The target was Altered inheritance of mitochondria protein 24, mitochondrial, possibly represented here by a single domain. Its binding site consisted mostly of β-strands, which carried both aliphatic and polar side chains, together with the adjoining loops.

Target sequence: MEMAGRLPKPDRTNLGAGDLGGLTLVPGLCKFGSDVTIPTDCTINGSSTDTWIFQVTGNLIMAANMRIALIGGAKASNIVWQVAGYVEVEAGAHMEGILLVKTAAHFRTGSSLNGRILAQTAVALQSSTVTQPTQPDLRRILAQTADILV

Starting minibinder, 92 residues: ETLRERVDRFTDGVEERIVAQVDEEDHERVRAAVAEFRRMLREMVSLPLSPDEARTQALIAFARFAARLPPSEMGGVYPFPIGELMEIARDR

This is the structural model for those sequences.
């Protein structure tokens, strides 16, 4: 008899000193006492029942045109970014997962998210695409400050 | 108020807020997603979990709930009282 989600693997703290670029992220809980940056592509690798939880005390910043790739069987619905600061996804970047943001989330022009954004303060989307994460080929939802496509 | 009753009150409030932001044709889908979220949180509060385990299970339940939400006019953006969810996980 298994609970929803399996017990997480051992905790990791301050993985990559907050720089996730170039890493392959395995399932489990990662806690960060700082900002987290994704300055280059990174990969989330695991099965369809694996979970990733990233708890970020600072801000989460993803550099322009970089991507998070899901491989194996990883599902965005099993990936959580809990961010105490703000989230900034720069132009053309592609983010994966469910964002829980204490303050604000900014998605710049041409950026995309396979996931959902739940924020307490504000969300600003600039010609961005937010896709429901039920499957990798999800229906696309383009969001813009002036041009929101549903 | 029991932890179960607190979960029910919390998820009822979440349901009401989200239903108000979606078209009527999506109401059943939202209510189904909330029902599953409520079920998972009820299970979490009934298990002998450590504080870290409870927080993890609450976030996983939330992520799966959020993933099932229909598109909003803002493209999948919803306000959510994350502090109250974390308090339920902490107070169990």
């Amino acid at each position: 008899m298994e609970m929803a989600g399996r017990l997480p693997k051992p905790d990791r703290t301050n993985l990559g000193a907050g720089d996730l670029g170039g890493l392959t992220l395995v399932p489990g809980l990662c806690k960060f006492g700082s900002d987290v940056t994704i300055p280059t592509d990174c990969t989330i690798n695991g099965s369809s029942t694996d979970t990733w939880i990233f708890q970020v005390t600072g801000n989460l910043i993803m550099a322009a045109n970089m991507r998070i790739a899901l491989i194996g069987g990883a599902k965005a619905s099993n990936i959580v970014w809990q961010v105490a600061g703000y989230v900034e996804v720069e132009a053309g970047a592609h983010m994966e997962g469910i964002l829980l943001v204490k303050t604000a989330a900014h998605f710049r022009t041409g950026s995309s998210l396979n996931g959902r954004i739940l924020a307490q303060t504000a969300v600003a989307l600039q010609s961005s695409t937010v896709t429901q994460p039920t499957q990798p080929d999800l229906r696309r939802i383009l969001a813009q400050t002036a041009d929101i496509l549903v | 108020e029991t932890l179960r009753e607190r979960v029910d009150r919390f998820t009822d409030g979440v349901e009401e807020r989200i239903v108000a932001q979606v078209d009527e044709e999506d109401h059943e889908r939202v209510r189904a997603a909330v029902a599953e979220f409520r079920r998972m949180l009820r299970e979490m509060v009934s298990l002998p979990l450590s504080p870290d385990e409870a927080r993890t299970q609450a976030l996983i339940a939330f992520a799966r709930f959020a993933a099932r939400l229909p598109p909003s006019e803002m493209g999948g953006v919803y306000p959510f009282p994350i502090g109250e969810l974390m308090e339920i996980a902490r107070d169990r």

All structures and binding outcomes described here were computed, and none was measured. In the starting design, binder helix 3 lay across the target's strands, and a short binder strand paired with the backbone of target I117.

The first variant combined A67Q in helix 3 with G75L in the following loop, and its predicted binding was far weaker than that of the start. Binder A67 had rested against target S77 and P133, with a backbone hydrogen bond to Q132, while binder G75 had grazed target V130. The mutant could not be placed reliably on the target, so neither mutation could be singled out. The start remained the running best.

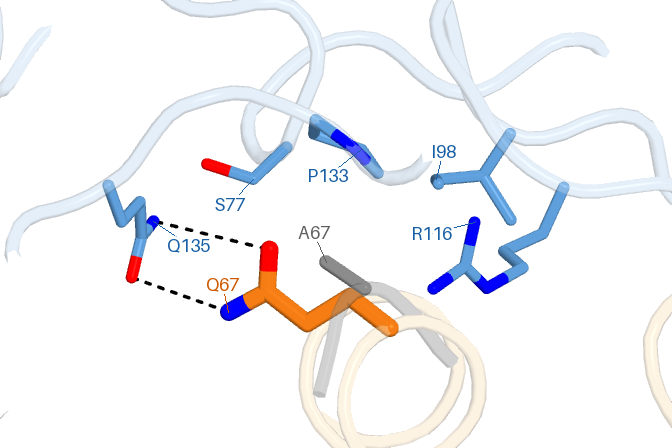
Binder A67Q near target S77, R116 and P133, with the old side chain in gray, the new one in orange and target residues in blue. Each close-up shows one of several predicted models, with close polar atoms joined by dashes; the description keeps to bonds found in a majority of the models.

I60M and A67N, both in helix 3, were together predicted to bind far better. Binder position 60 exchanged its contact with target T51 for L7 and P8. Binder N67 stayed against target S77 and hydrogen-bonded to its backbone, while its own backbone bond moved from target Q132 to R116. The binder also shifted, bringing its F80 onto target L100 and losing the bond from its R29 to target Q132. A short amide suits an exposed backbone and methionine adapts to uneven surfaces, so either mutation may have helped. Both were carried forward.

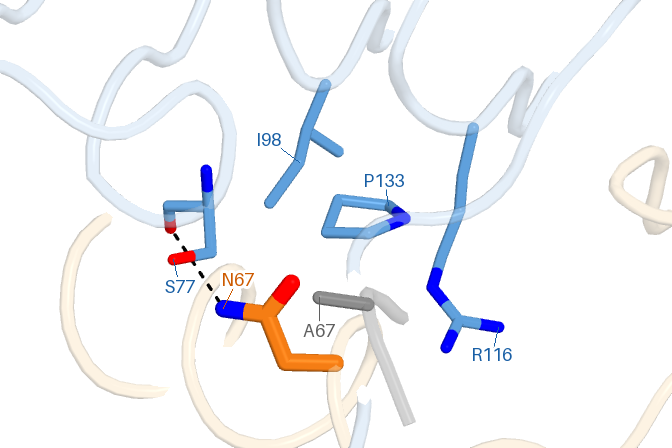
Binder A67N with target S77, I98, R116 and P133.

L59I, in helix 3, was computed to be favorable. Leucine had contacted target I53, Q55 and Q82; isoleucine retained these and added V80, although binder T56 and M60 lost contact with target P8 and L7, respectively. Branching closer to the backbone may have fitted this strand surface more snugly. The mutation joined the running best.

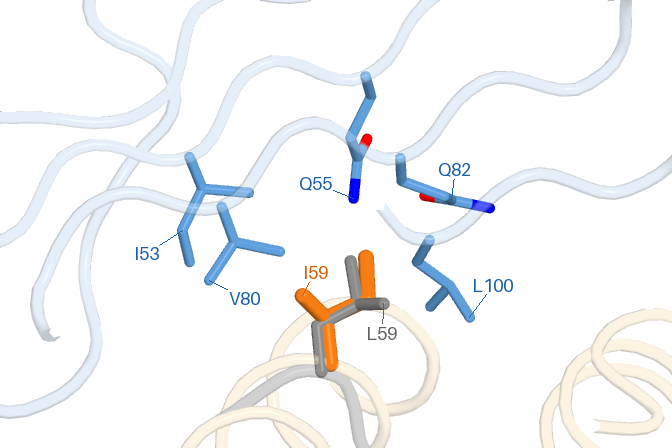
Binder L59I among target I53, Q55, V80 and Q82.

V77F, in the binder strand, left predicted binding about the same. Valine had lain against target I117 and V123, whereas phenylalanine, in a shifted pose, met L118 and made backbone hydrogen bonds with I117 and A119. Binder A66 meanwhile lost its contacts with target I98, R116 and L118, possibly offsetting the gains. Valine was retained.

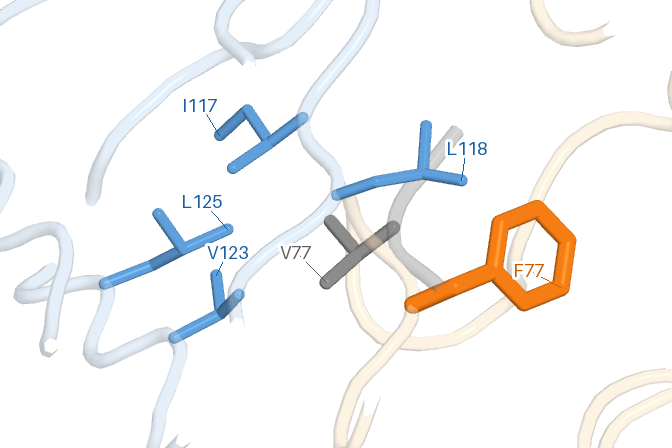
Binder V77F beside target I117, L118 and V123.

With F62A in helix 3, the binder was more likely to bind, by the model. The ring had spanned target V80, I98, L100 and L118, of which alanine reached only L100. However, binder A63 now touched target V80, binder M86 met target Q82, and binder T56 hydrogen-bonded to target Q55. Removing the bulky ring plausibly let other residues settle against the target, despite lost contacts at binder F80 and I82. F62A was kept.

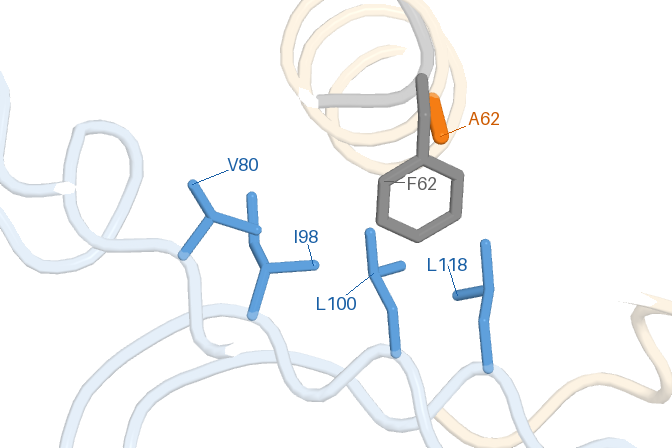
Binder F62A facing target V80, I98, L100 and L118.

D52E, also in helix 3, was computed to be neutral. Either carboxylate formed a salt bridge with target K31, suggesting that the longer reach of glutamate was unnecessary. The running best was unchanged.

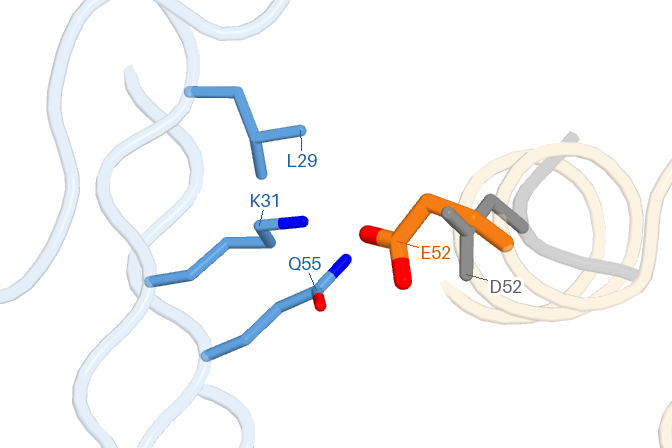
Binder D52E with target L29, K31 and Q55.

The strand mutations Y78F and P79Y together scored level with the running best and were not adopted. Without its hydroxyl, binder residue 78 lost a hydrogen bond to target Q132 but preserved its backbone pairing and its contact with L118. Binder P79 had only skimmed target A119, whereas tyrosine reached T121 and A122. This added surface may have been balanced by the losses, which included the backbone bond between binder F80 and target Q120.

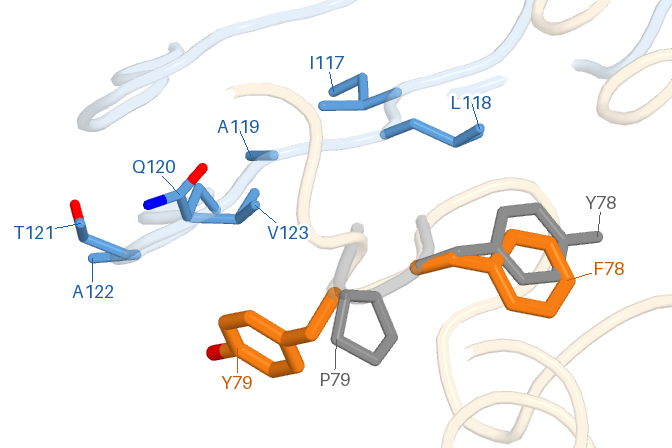
Binder Y78F and P79Y along target residues I117 to V123.

A61G made no appreciable difference to predicted binding and was set aside. Neither residue at this helix 3 position touched the target consistently, and glycine's usual cost to helix stability was not evident in the outcome.

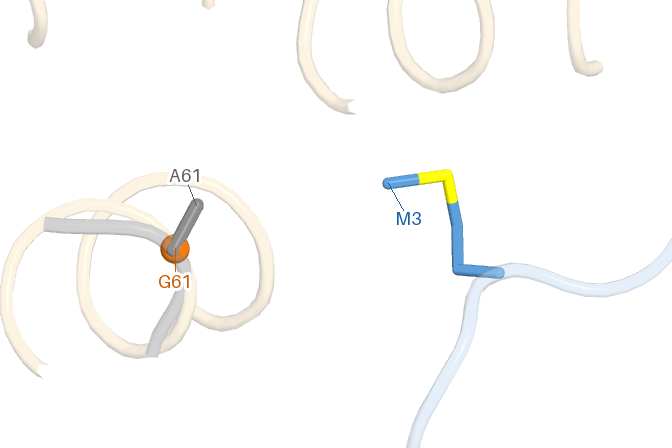
Binder A61G with target M3.

The helix 3 variant R64F was about as likely to bind as the running best, by the model. Arginine had hydrogen-bonded to the backbone of target M1, while phenylalanine found no lasting partner. That bond to the chain terminus therefore appeared to contribute little. Arginine stayed in place.

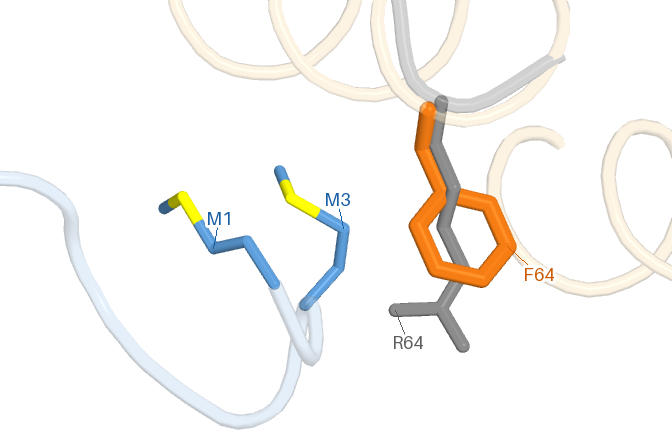
Binder R64F near target M1 and M3.

G76W, in the loop before the binder strand, was predicted to bind about equally well. The backbone hydrogen bond to target I117 persisted, and the indole added contacts with target R116, V130, T131 and Q132. The contacts did not explain why this extra coverage brought no benefit, and glycine was retained.

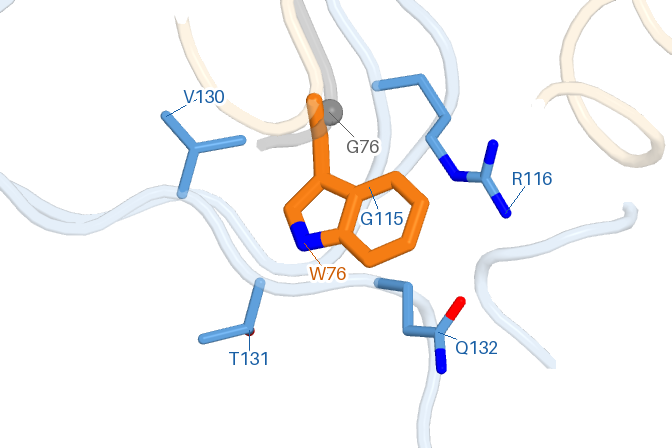
Binder G76W beside target R116, V130, T131 and Q132.

A variant pairing A66I in helix 3 with M74F in the loop was inferior by the score. Binder A66 had touched target L118 and made a backbone hydrogen bond to R116; isoleucine kept both and also pressed against I98, R116 and I117. Binder position 74 lost its faint contact with target L125, and binder M86 left target Q82. The larger residue at 66 may have disturbed the seating of the helices, but its effect could not be separated from that of M74F. Both were dropped.

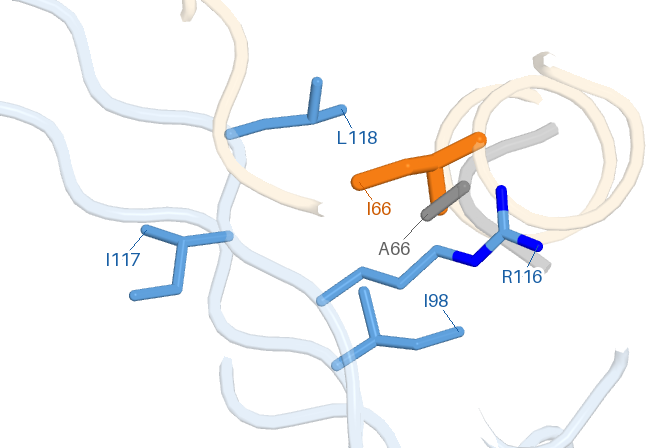
Binder A66I among target I98, R116, I117 and L118.

Predicted binding was essentially unchanged by the loop mutation G75D. Glycine had brushed target Q132, and aspartate made only glancing contact with V130 and Q132, forming no salt bridge. Binder I82 gained a contact with target Q82, but the running best stood.

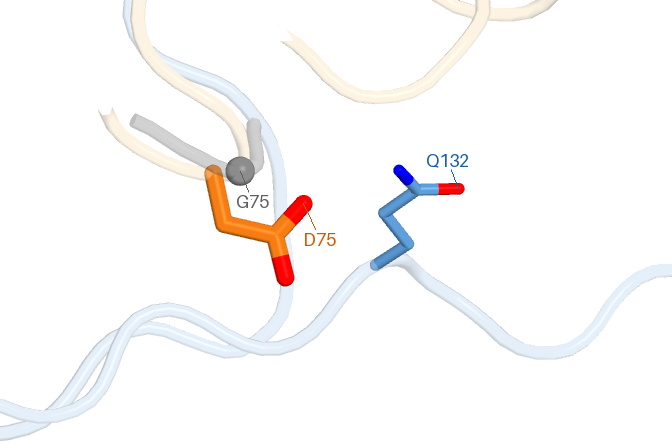
Binder G75D near target Q132.

R68K in helix 3 and F80L in the loop after the strand were jointly computed to be neutral and were not kept. Binder R68 had no stable contact, and lysine scarcely reached target R116. Leucine at binder position 80 reproduced phenylalanine's contact with target L118 and its backbone bonds to A119 and Q120, suggesting that an aromatic ring was not required.

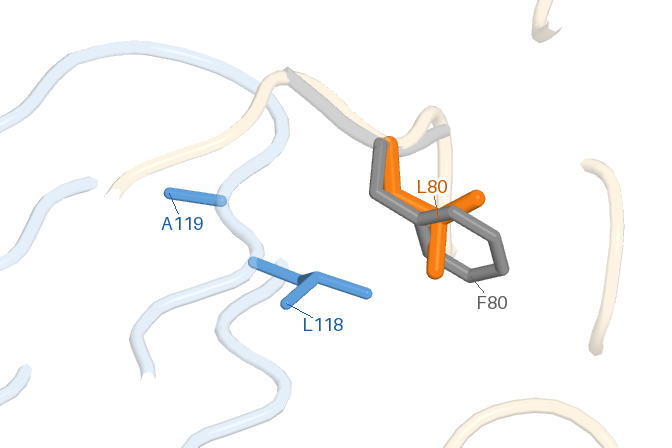
Binder F80L with target L118 and A119.

The combination of N67A in helix 3 and G76N in the loop was predicted to bind worse. Alanine lost the hydrogen bonds that binder N67 had made to target S77 and R116, leaving only marginal contact. Binder N76 kept glycine's pairing with target I117 and added hydrogen bonds to R116 and the V130 backbone. The pose shifted, however, and binder F80 lost its bond to target Q120. Loss of the anchor at position 67 was a plausible cause, although it was not tested alone. Neither mutation was carried forward.

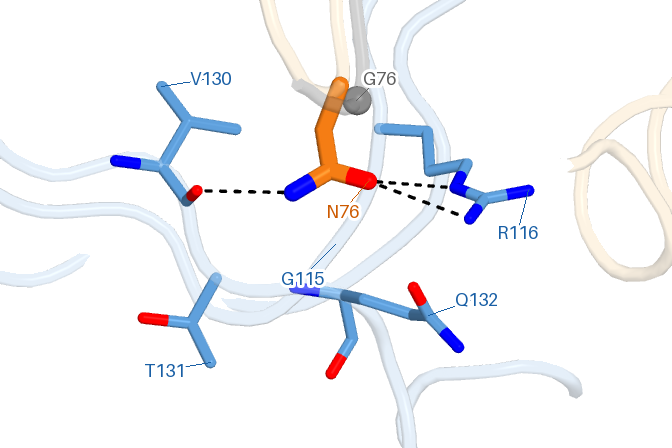
Binder G76N beside target G115, R116, V130 and Q132.

T56Y, in helix 3, was neither superior nor inferior by the score. Threonine's hydrogen bond to target Q55 gave way to ring contacts with L7, P8 and I53, while binder I59 lost touch with target V80. The exchange seemed roughly even, and threonine was retained.

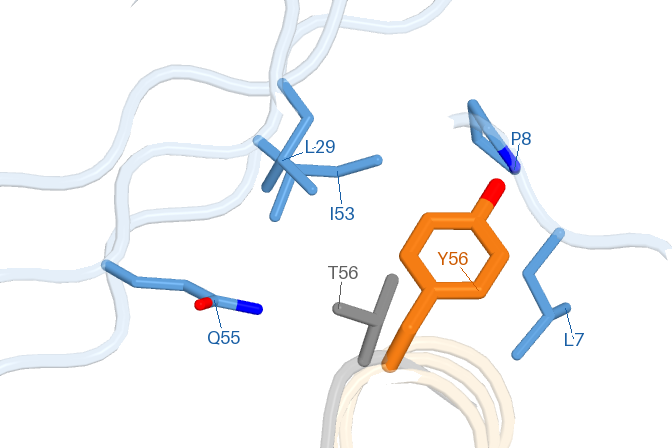
Binder T56Y with target L7, P8, I53 and Q55.

T56H left predicted binding similar to that of the running best and was not adopted. Like tyrosine, histidine gave up the bond to target Q55 and lay against L7, P8 and I53, again at the expense of the contact between binder I59 and target V80. The position thus appeared to accept either a small hydrogen-bonding residue or a polar ring.

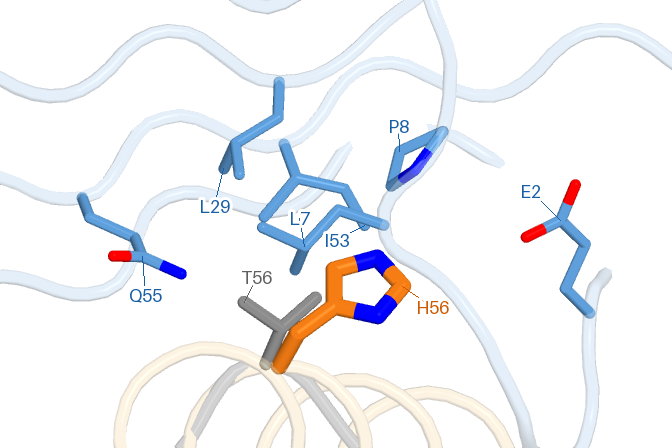
Binder T56H near target E2, L7, P8, I53 and Q55.

The best design overall carried L59I, I60M, F62A and A67N, and it was predicted to bind far better than the start, with a confidently modelled interface.

Final sequence: ETLRERVDRFTDGVEERIVAQVDEEDHERVRAAVAEFRRMLREMVSLPLSPDEARTQAIMAAARFANRLPPSEMGGVYPFPIGELMEIARDR

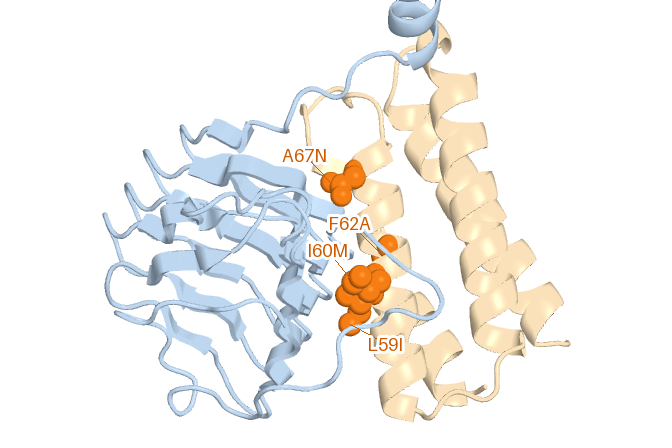
The whole final complex, with the target in pale blue, the binder in pale orange and side chains that differ from the start as orange spheres.

For this target, the predictions favored a helix presenting modestly sized side chains to the strand surface: isoleucine at binder position 59 against target Q55, V80 and Q82, and alanine rather than phenylalanine at 62 over target L100. They also favored, as a pair, a flexible methionine at 60, which ended among target M1, M3, T51 and I53, and an asparagine at 67 bonded to target S77 and R116. Either acidic residue served at binder position 52, opposite target K31.

Binder residues 76 to 80 carried much of the remaining interface through backbone pairing with target I117, A119 and Q120, with hydrophobic side chains at 78 and 80 covering target L118. Larger side chains at binder positions 56, 76 and 77 offered no predicted advantage. The combinations to avoid, by the model, were A67Q with G75L above all, as well as A66I with M74F and N67A with G76N.